Q: The target is a HypC/HybG/HupF family hydrogenase formation chaperone from Actinomycetes, and the binder is a nanobody.

Target sequence: MCLGIPGQVIELVDTGPHLAKVEVNGIKRTISIRLLAEQNVVAGDWVLVHVGFAMAKIDQHEADLTLDAVKKMGQSYFDELDAFQSTAII

Starting nanobody: QVQLVEYGGGSVQAGGYLRLSCVASGSTSSIDLVGWYRQAPGKERELVASIFTTGIIKYADSVKGRFTISRDNAKNTVYLQMNSLKPEDTAVYYCAAFSAEDLPKEYWGQGTQVTVSS

Predicted starting complex, target first:
Amino acid sequence: MCLGIPGQVIELVDTGPHLAKVEVNGIKRTISIRLLAEQNVVAGDWVLVHVGFAMAKIDQHEADLTLDAVKKMGQSYFDELDAFQSTAII
Amino acid sequence: QVQLVEYGGGSVQAGGYLRLSCVASGSTSSIDLVGWYRQAPGKERELVASIFTTGIIKYADSVKGRFTISRDNAKNTVYLQMNSLKPEDTAVYYCAAFSAEDLPKEYWGQGTQVTVSS
Repeated sequence: MCLGIPGQVIELVDTGPHLAKVEVNGIKRTISIRLLAEQNVVAGDWVLVHVGFAMAKIDQHEADLTLDAVKKMGQSYFDELDAFQSTAII
Repeated sequence: QVQLVEYGGGSVQAGGYLRLSCVASGSTSSIDLVGWYRQAPGKERELVASIFTTGIIKYADSVKGRFTISRDNAKNTVYLQMNSLKPEDTAVYYCAAFSAEDLPKEYWGQGTQVTVSS
């Protein structure tokens, strides 16, 4: 099961209570953190990203392991990165 | 615009089951994610289950193994099958639809009451 790609929260976006700018592999996009509204997401946190949404909050260790594993999966990694880069949010 | 209407709420005894439906109408092609939320008196609204158009599903820990979310694209309907109901499941259940296109948009139904008596 594809569970998303790790990204690091850069900042919360003032234009909405559930938006955050997230960096994946040097690429920054604004995504929805609505699914994590109860978890007090802050800058510096790591999240798993899928098609413009943050799905889960993860720690640095999990992010490092997940990123290493996802990169070894080849096509799945590129598919998630493409979806992230296609996010048109602000 | 998207309109959401919830069906299937009601009263049931503990151990029972209910099936909720969320029927979407309007410009539904932009919806990326549909979720069920609930709010008990005096508590904050919490996620129960969500389903992406890609098929990925997320459940709250408190309902895993008891609730199942599914969808019927032909009917623009998302279901929540609730089994092994507990009094703690008593709440108003809301359907929500989310779009990440451009600026994220959120659409909410008016809610349906679920009451589980011991």

How does this design sit on the target?

A: The structures are models, and all effects on binding are predictions untested by experiment. Numbering runs sequentially along each chain, not by an antibody scheme.

In CDR2, Phe52 lies against target Leu35, His50, Val51, Phe53 and Met55. Thr54 hydrogen-bonds to target His50, and Lys58 to the backbone of target Met55. The binder's Asp32 and Leu33 in CDR1, with Phe98 and Ala100 in CDR3, gather around target Phe53, while Glu106 forms a salt bridge with target Arg34. Each variant is compared with the parent, the best design so far.

Q: What happens with Leu33 to Ile, Phe98 to Asp and Glu106 to Tyr together?

A: The variant ranks lower, and no reliable binding arrangement emerges. It reshapes a contact with target Leu35 and Phe53, puts a charge where a ring met target Phe53, and removes the salt-bridge partner of target Arg34. Any of these could be responsible.

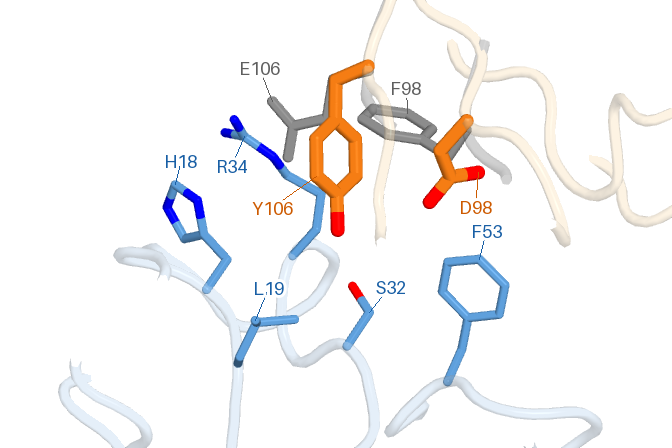
Glu106 to Tyr and Phe98 to Asp are overlaid on the parent's pose near target Arg34 and Phe53, with old side chains gray, new ones orange and target residues blue. Dashes in these pictures mark polar contacts in a single prediction; a bond that most other predictions lack is treated as absent in the text.

Q: And Leu33 to Glu alone?

A: It ranks lower, also without a dependable pose. Leucine rests against target Leu35 and Phe53, and a carboxylate probably pays too much to shed water beside those hydrophobic groups.

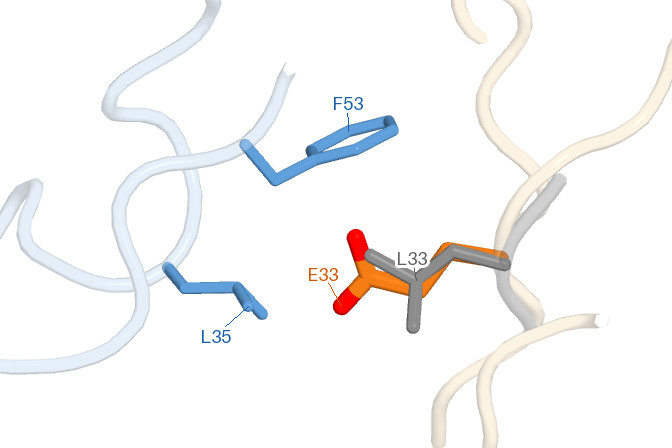
Leu33 to Glu is overlaid on the parent's pose beside target Leu35 and Phe53.

Q: What about Phe98 to Gln?

A: This one ranks higher and becomes the parent. Glutamine keeps the ring's contacts with target Arg34 and Phe53 and adds a hydrogen bond to target Ser32, suggesting that a neutral amide suits this partly polar spot. Nearby, the binder's Leu103 gains contact with target Ser32 and Ile56 with target Met55, though Ala100 leaves target Phe53.

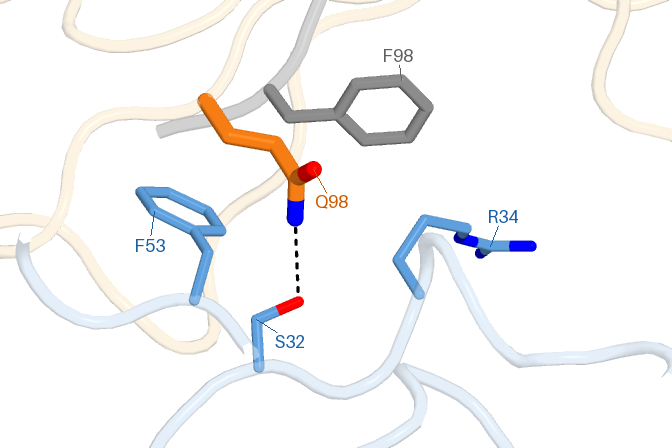
Phe98 to Gln is shown with target Ser32, Arg34 and Phe53.

Q: Further along CDR3, how does Leu103 to Pro fare?

A: Lower than the parent. Leucine lies against target Ile31, Ser32 and Ile89, whereas proline here only grazes target Thr30. The binder's Glu101 gains a backbone hydrogen bond to target Arg29, among other shifts, but these apparently fail to offset the lost packing.

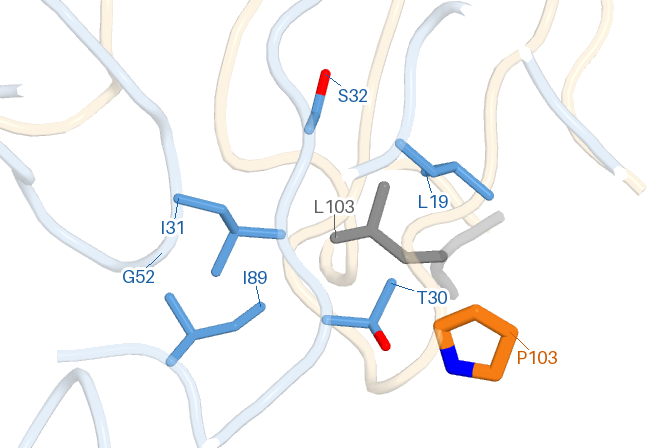
Leu103 to Pro is shown near target Thr30, Ile31, Ser32 and Ile89.

Q: And Leu103 to Glu?

A: Glutamate ranks lower too. It gives up leucine's contacts and just brushes target Ala88, and the bond from Gln98 to target Ser32 disappears. A charge seems poorly suited to a site flanked by isoleucines.

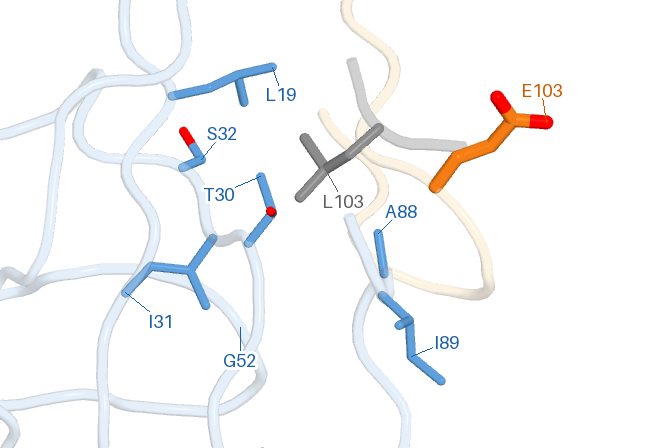
Leu103 to Glu is shown near target Ile31, Ser32, Ala88 and Ile89.

Q: What if Val34 to Met, Leu103 to Pro and Pro104 to Asp come together?

A: The combination ranks higher, and all three mutations carry forward. Pro103 now holds the contacts with target Ile31, Ser32 and Ile89 that it missed alone. Position 104 trades target Leu19 for Ile89, and Ala100 settles against target Gly52 and Phe53. Position 34 has no lasting target contact before or after. Moving the proline one place may reshape the loop favorably, but no single mutation can be credited.

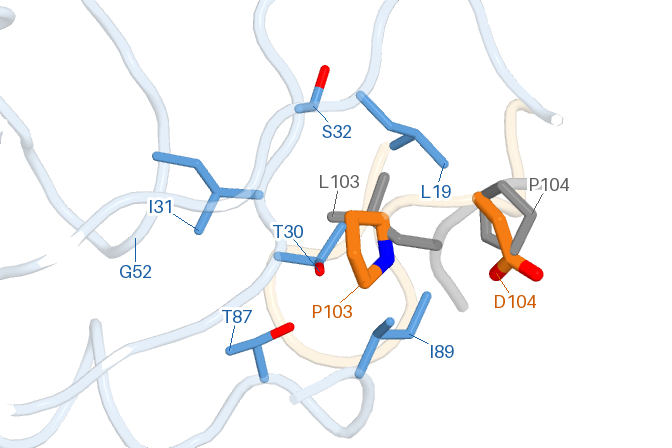
Leu103 to Pro and Pro104 to Asp are shown with target Leu19, Ile31, Ser32 and Ile89.

Q: How about Ile56 to Tyr, Lys58 to Asn and Gln98 to Tyr?

A: That variant ranks far lower and finds no convincing pose. In the parent, these residues pack against target His50, bond to the backbone of target Met55 and bond to target Ser32, respectively. Asparagine may be too short and the tyrosines too bulky, but their effects cannot be separated.

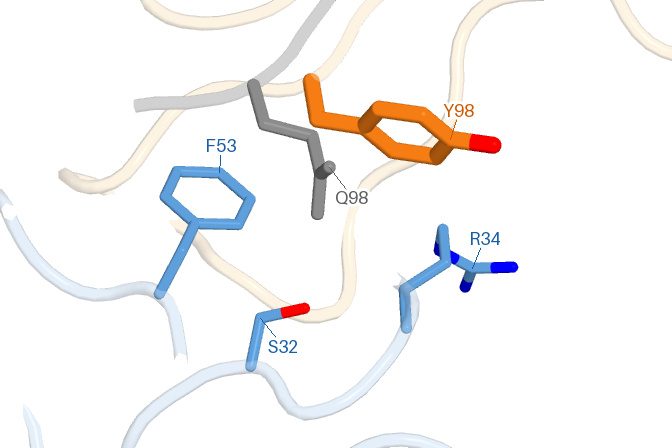
Gln98 to Tyr is shown with target Ser32, Arg34 and Phe53.

Q: What does Ala100 to Asn do?

A: The rank is about the same, so alanine stays. Asparagine keeps the contacts with target Gly52 and Phe53 and adds hydrogen bonds to the backbone of target Val51 and Ala83. Those bonds may merely replace ones made with water.

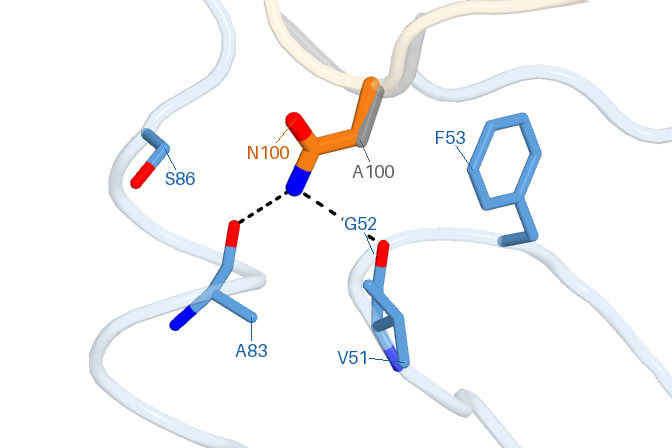
Ala100 to Asn is shown with target Val51, Gly52, Phe53 and Ala83.

Q: And next door, Glu101 to Val?

A: It ranks level with the parent, which keeps glutamate. Both residues bond to target Ala88 backbone to backbone, which likely explains why the side chain matters little.

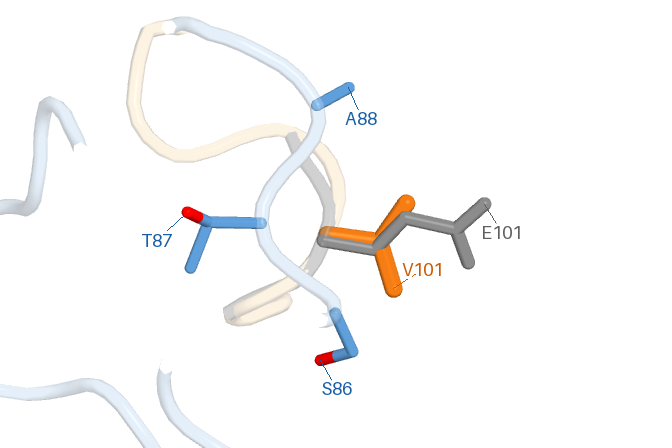
Glu101 to Val is shown beside target Ser86, Thr87 and Ala88.

Q: In CDR2, what comes of Ser50 to Thr, Phe52 to Tyr and Ile56 to Thr?

A: A far lower rank, with no reliable placement. Ser50 only skims target Leu35, but Phe52 fills a largely hydrophobic patch and Ile56 covers target His50. New hydroxyls at 52 and 56 could be hard to bury, though none of the mutations is isolated.

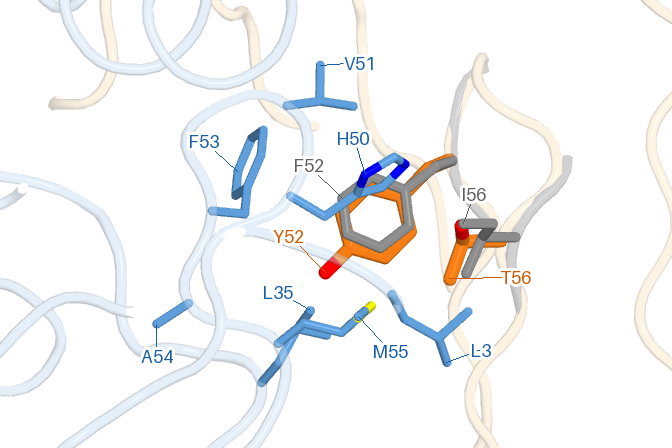
Phe52 to Tyr and Ile56 to Thr are overlaid on the parent's pose near target Leu35, His50, Phe53 and Met55.

Q: What about Asp32 to Asn with Asp102 to Arg?

A: The pair ranks higher and forms the new parent. The contacts do not explain it: position 32 still meets target Val51 and Phe53, and position 102 still makes only glancing contact with target Ala88. Removing a charge beside hydrophobic residues may help, as may a more positive binder facing an acidic target.

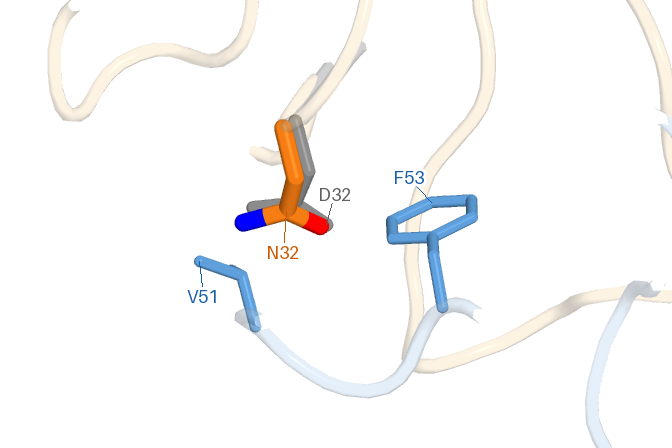
Asp32 to Asn is shown with target Val51 and Phe53.

Q: How does Phe52 to Val with Glu101 to Phe compare?

A: It ranks far lower. Val52 still touches target Val51 and Met55 but loses Leu35, His50 and Phe53. Phe101 keeps its backbone bond to target Ala88 and also leans on that residue. Since position 101 tolerates valine, the missing ring at 52 is the likelier cause.

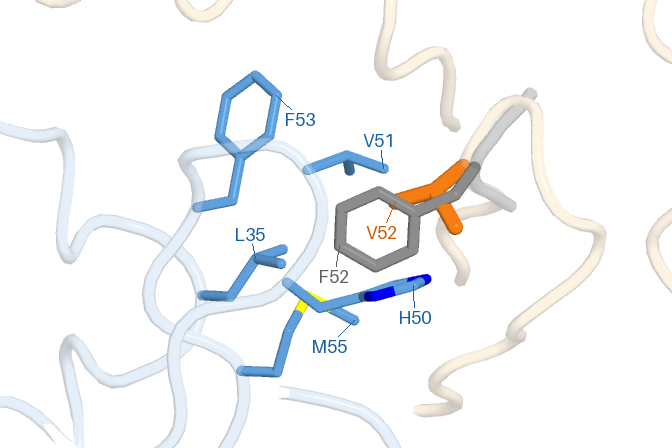
Phe52 to Val is shown with target Leu35, His50, Val51, Phe53 and Met55.

Q: And Ile56 to Met?

A: The ranking is essentially unchanged, and isoleucine remains. Methionine keeps target His50 and reaches target Leu3 and Met55 as well. Its greater flexibility may cost what the extra packing gains.

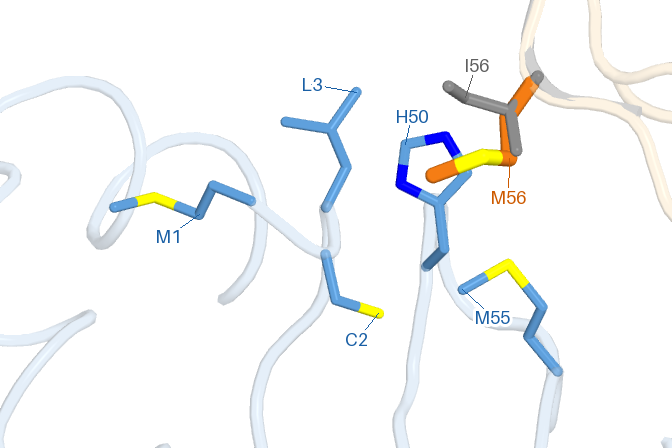
Ile56 to Met is shown with target Leu3, His50 and Met55.

Q: What follows from Ile57 to Thr, Gln98 to Trp and Pro103 to Leu?

A: The variant ranks far below the parent. Trp98 touches target Arg34 and Phe53 but lacks the bond to Ser32. Leu103 keeps target Ile31 and gains Phe53, while losing Leu19, Ser32 and Ile89. Thr57 adds only a faint touch on target Met55, and the binder's Asn32 and Thr54 lose packing. Larger side chains may be displacing the loops, though the blame cannot be assigned.

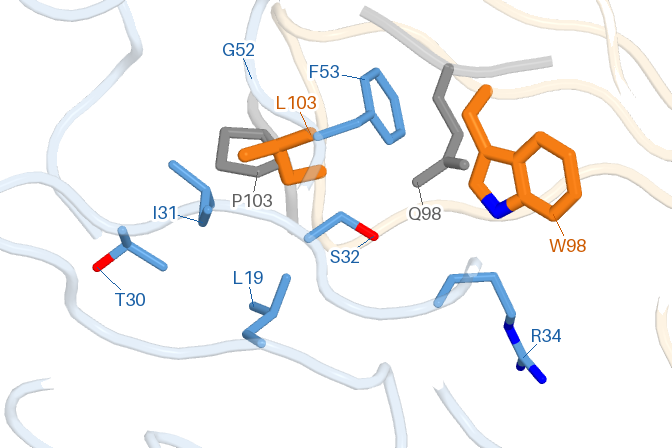
Pro103 to Leu and Gln98 to Trp are shown with target Leu19, Ile31, Ser32, Arg34 and Phe53.

Q: What about Phe52 to Thr with Ser99 to Asn?

A: These also rank far lower. Like valine, Thr52 retains only target Val51 and Met55, while position 99 skims target Phe53 before and after. The repeated pattern suggests that a small side chain cannot span this patch.

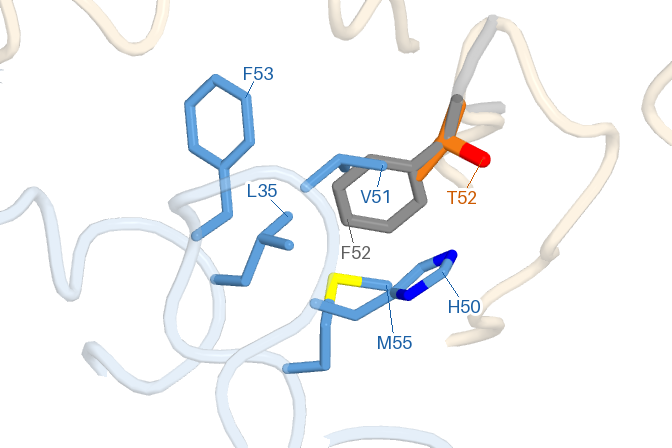
Phe52 to Thr is shown with target Leu35, His50, Val51, Phe53 and Met55.

Q: And Ser99 to Thr with Asp104 to Tyr?

A: The rank is far lower, and the nanobody docks differently. Instead of lying by target Phe53 and Ile89, these positions make backbone hydrogen bonds to target Lys71 and Asp64, respectively, and Tyr104 rests on target Leu67. Those contacts belong to another pose, so they say little about the original site.

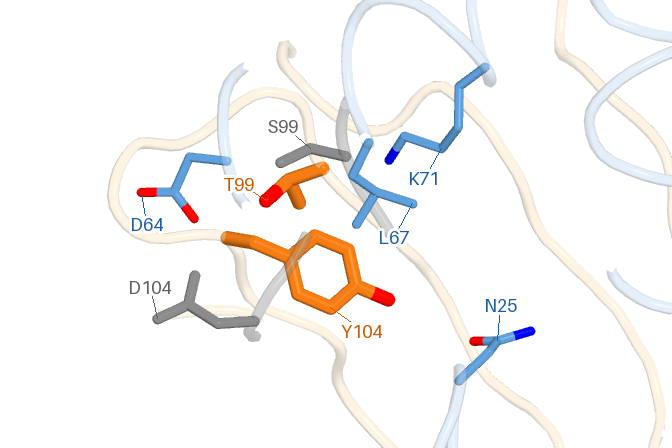
Asp104 to Tyr and Ser99 to Thr are shown near target Asp64, Leu67 and Lys71, with the parent overlaid on the new pose.

Q: How does Phe52 to Tyr do alongside Asp104 to Ser?

A: It ranks far lower, with no trustworthy pose. Both Tyr52 variants behave this way, hinting that the hydrophobic patch has no place for the hydroxyl. Replacing Asp104, which sits against target Ile89, could also contribute.

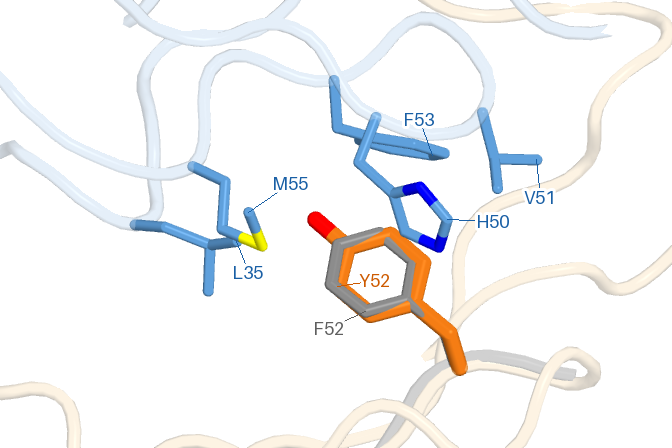
Phe52 to Tyr is overlaid on the parent's pose among target Leu35, His50, Val51, Phe53 and Met55.

Q: What about Ser50 to Thr, Ser99 to Asp and Glu106 to Arg?

A: This set ranks far lower, and its placement is unresolved. Arg106 would face target Arg34 with a like charge instead of a salt bridge. That is a plausible cause, but so are a new charge near target Phe53 and a branched residue beside target Leu35.

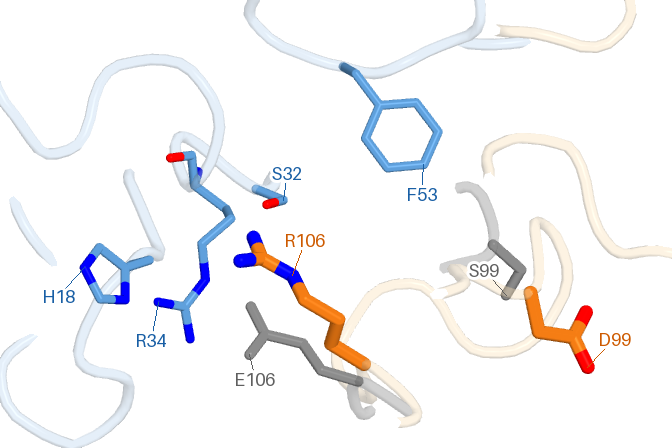
Glu106 to Arg and Ser99 to Asp are overlaid on the parent's pose near target Arg34 and Phe53.

Q: Which design comes out best overall?

A: The one carrying Asp32 to Asn, Val34 to Met, Phe98 to Gln, Asp102 to Arg, Leu103 to Pro and Pro104 to Asp. It ranks far higher than the start, though its predicted interface is only moderately confident, and its framework Glu46 sits near the like-charged target Glu38.

Final nanobody: QVQLVEYGGGSVQAGGYLRLSCVASGSTSSINLMGWYRQAPGKERELVASIFTTGIIKYADSVKGRFTISRDNAKNTVYLQMNSLKPEDTAVYYCAAQSAERPDKEYWGQGTQVTVSS

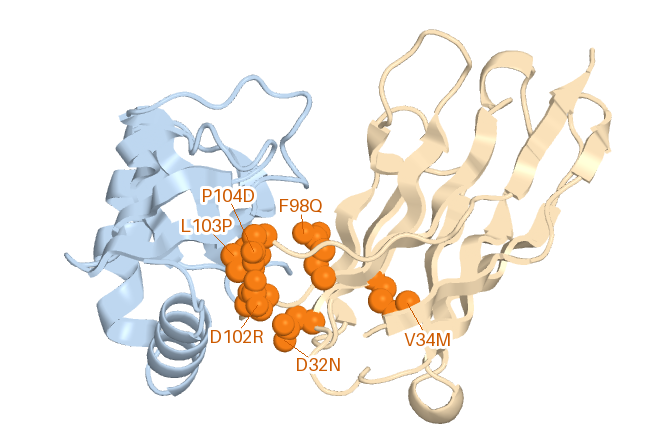
The whole final complex is shown with the target pale blue, the binder pale orange and side chains that differ from the start as orange spheres.

Q: What does this target want from a binder?

A: The predictions favor hydrophobic cover around target Leu35 and Phe53, supplied by Phe52 and Leu33, with Ile or Met at 56 against target His50. In CDR3 they favor Gln98 bonding to target Ser32, and Pro103 against target Ile31 and Ile89, although proline succeeds only alongside Asp104 and Met34. Asn32 and Arg102 are favored as a pair. The best design also keeps the hydrogen bonds of Thr54 and Lys58 and the salt bridge from Glu106 to target Arg34, none tested alone. Positions 100 and 101 allow some variation, but extra contacts do not guarantee a gain.

The predictions argue against glutamate at 33 or 103. On the less direct evidence of combined mutations, they also disfavor shrinking Phe52 or giving it a hydroxyl, placing tyrosine or tryptophan at 98, and removing the negative charge at 106.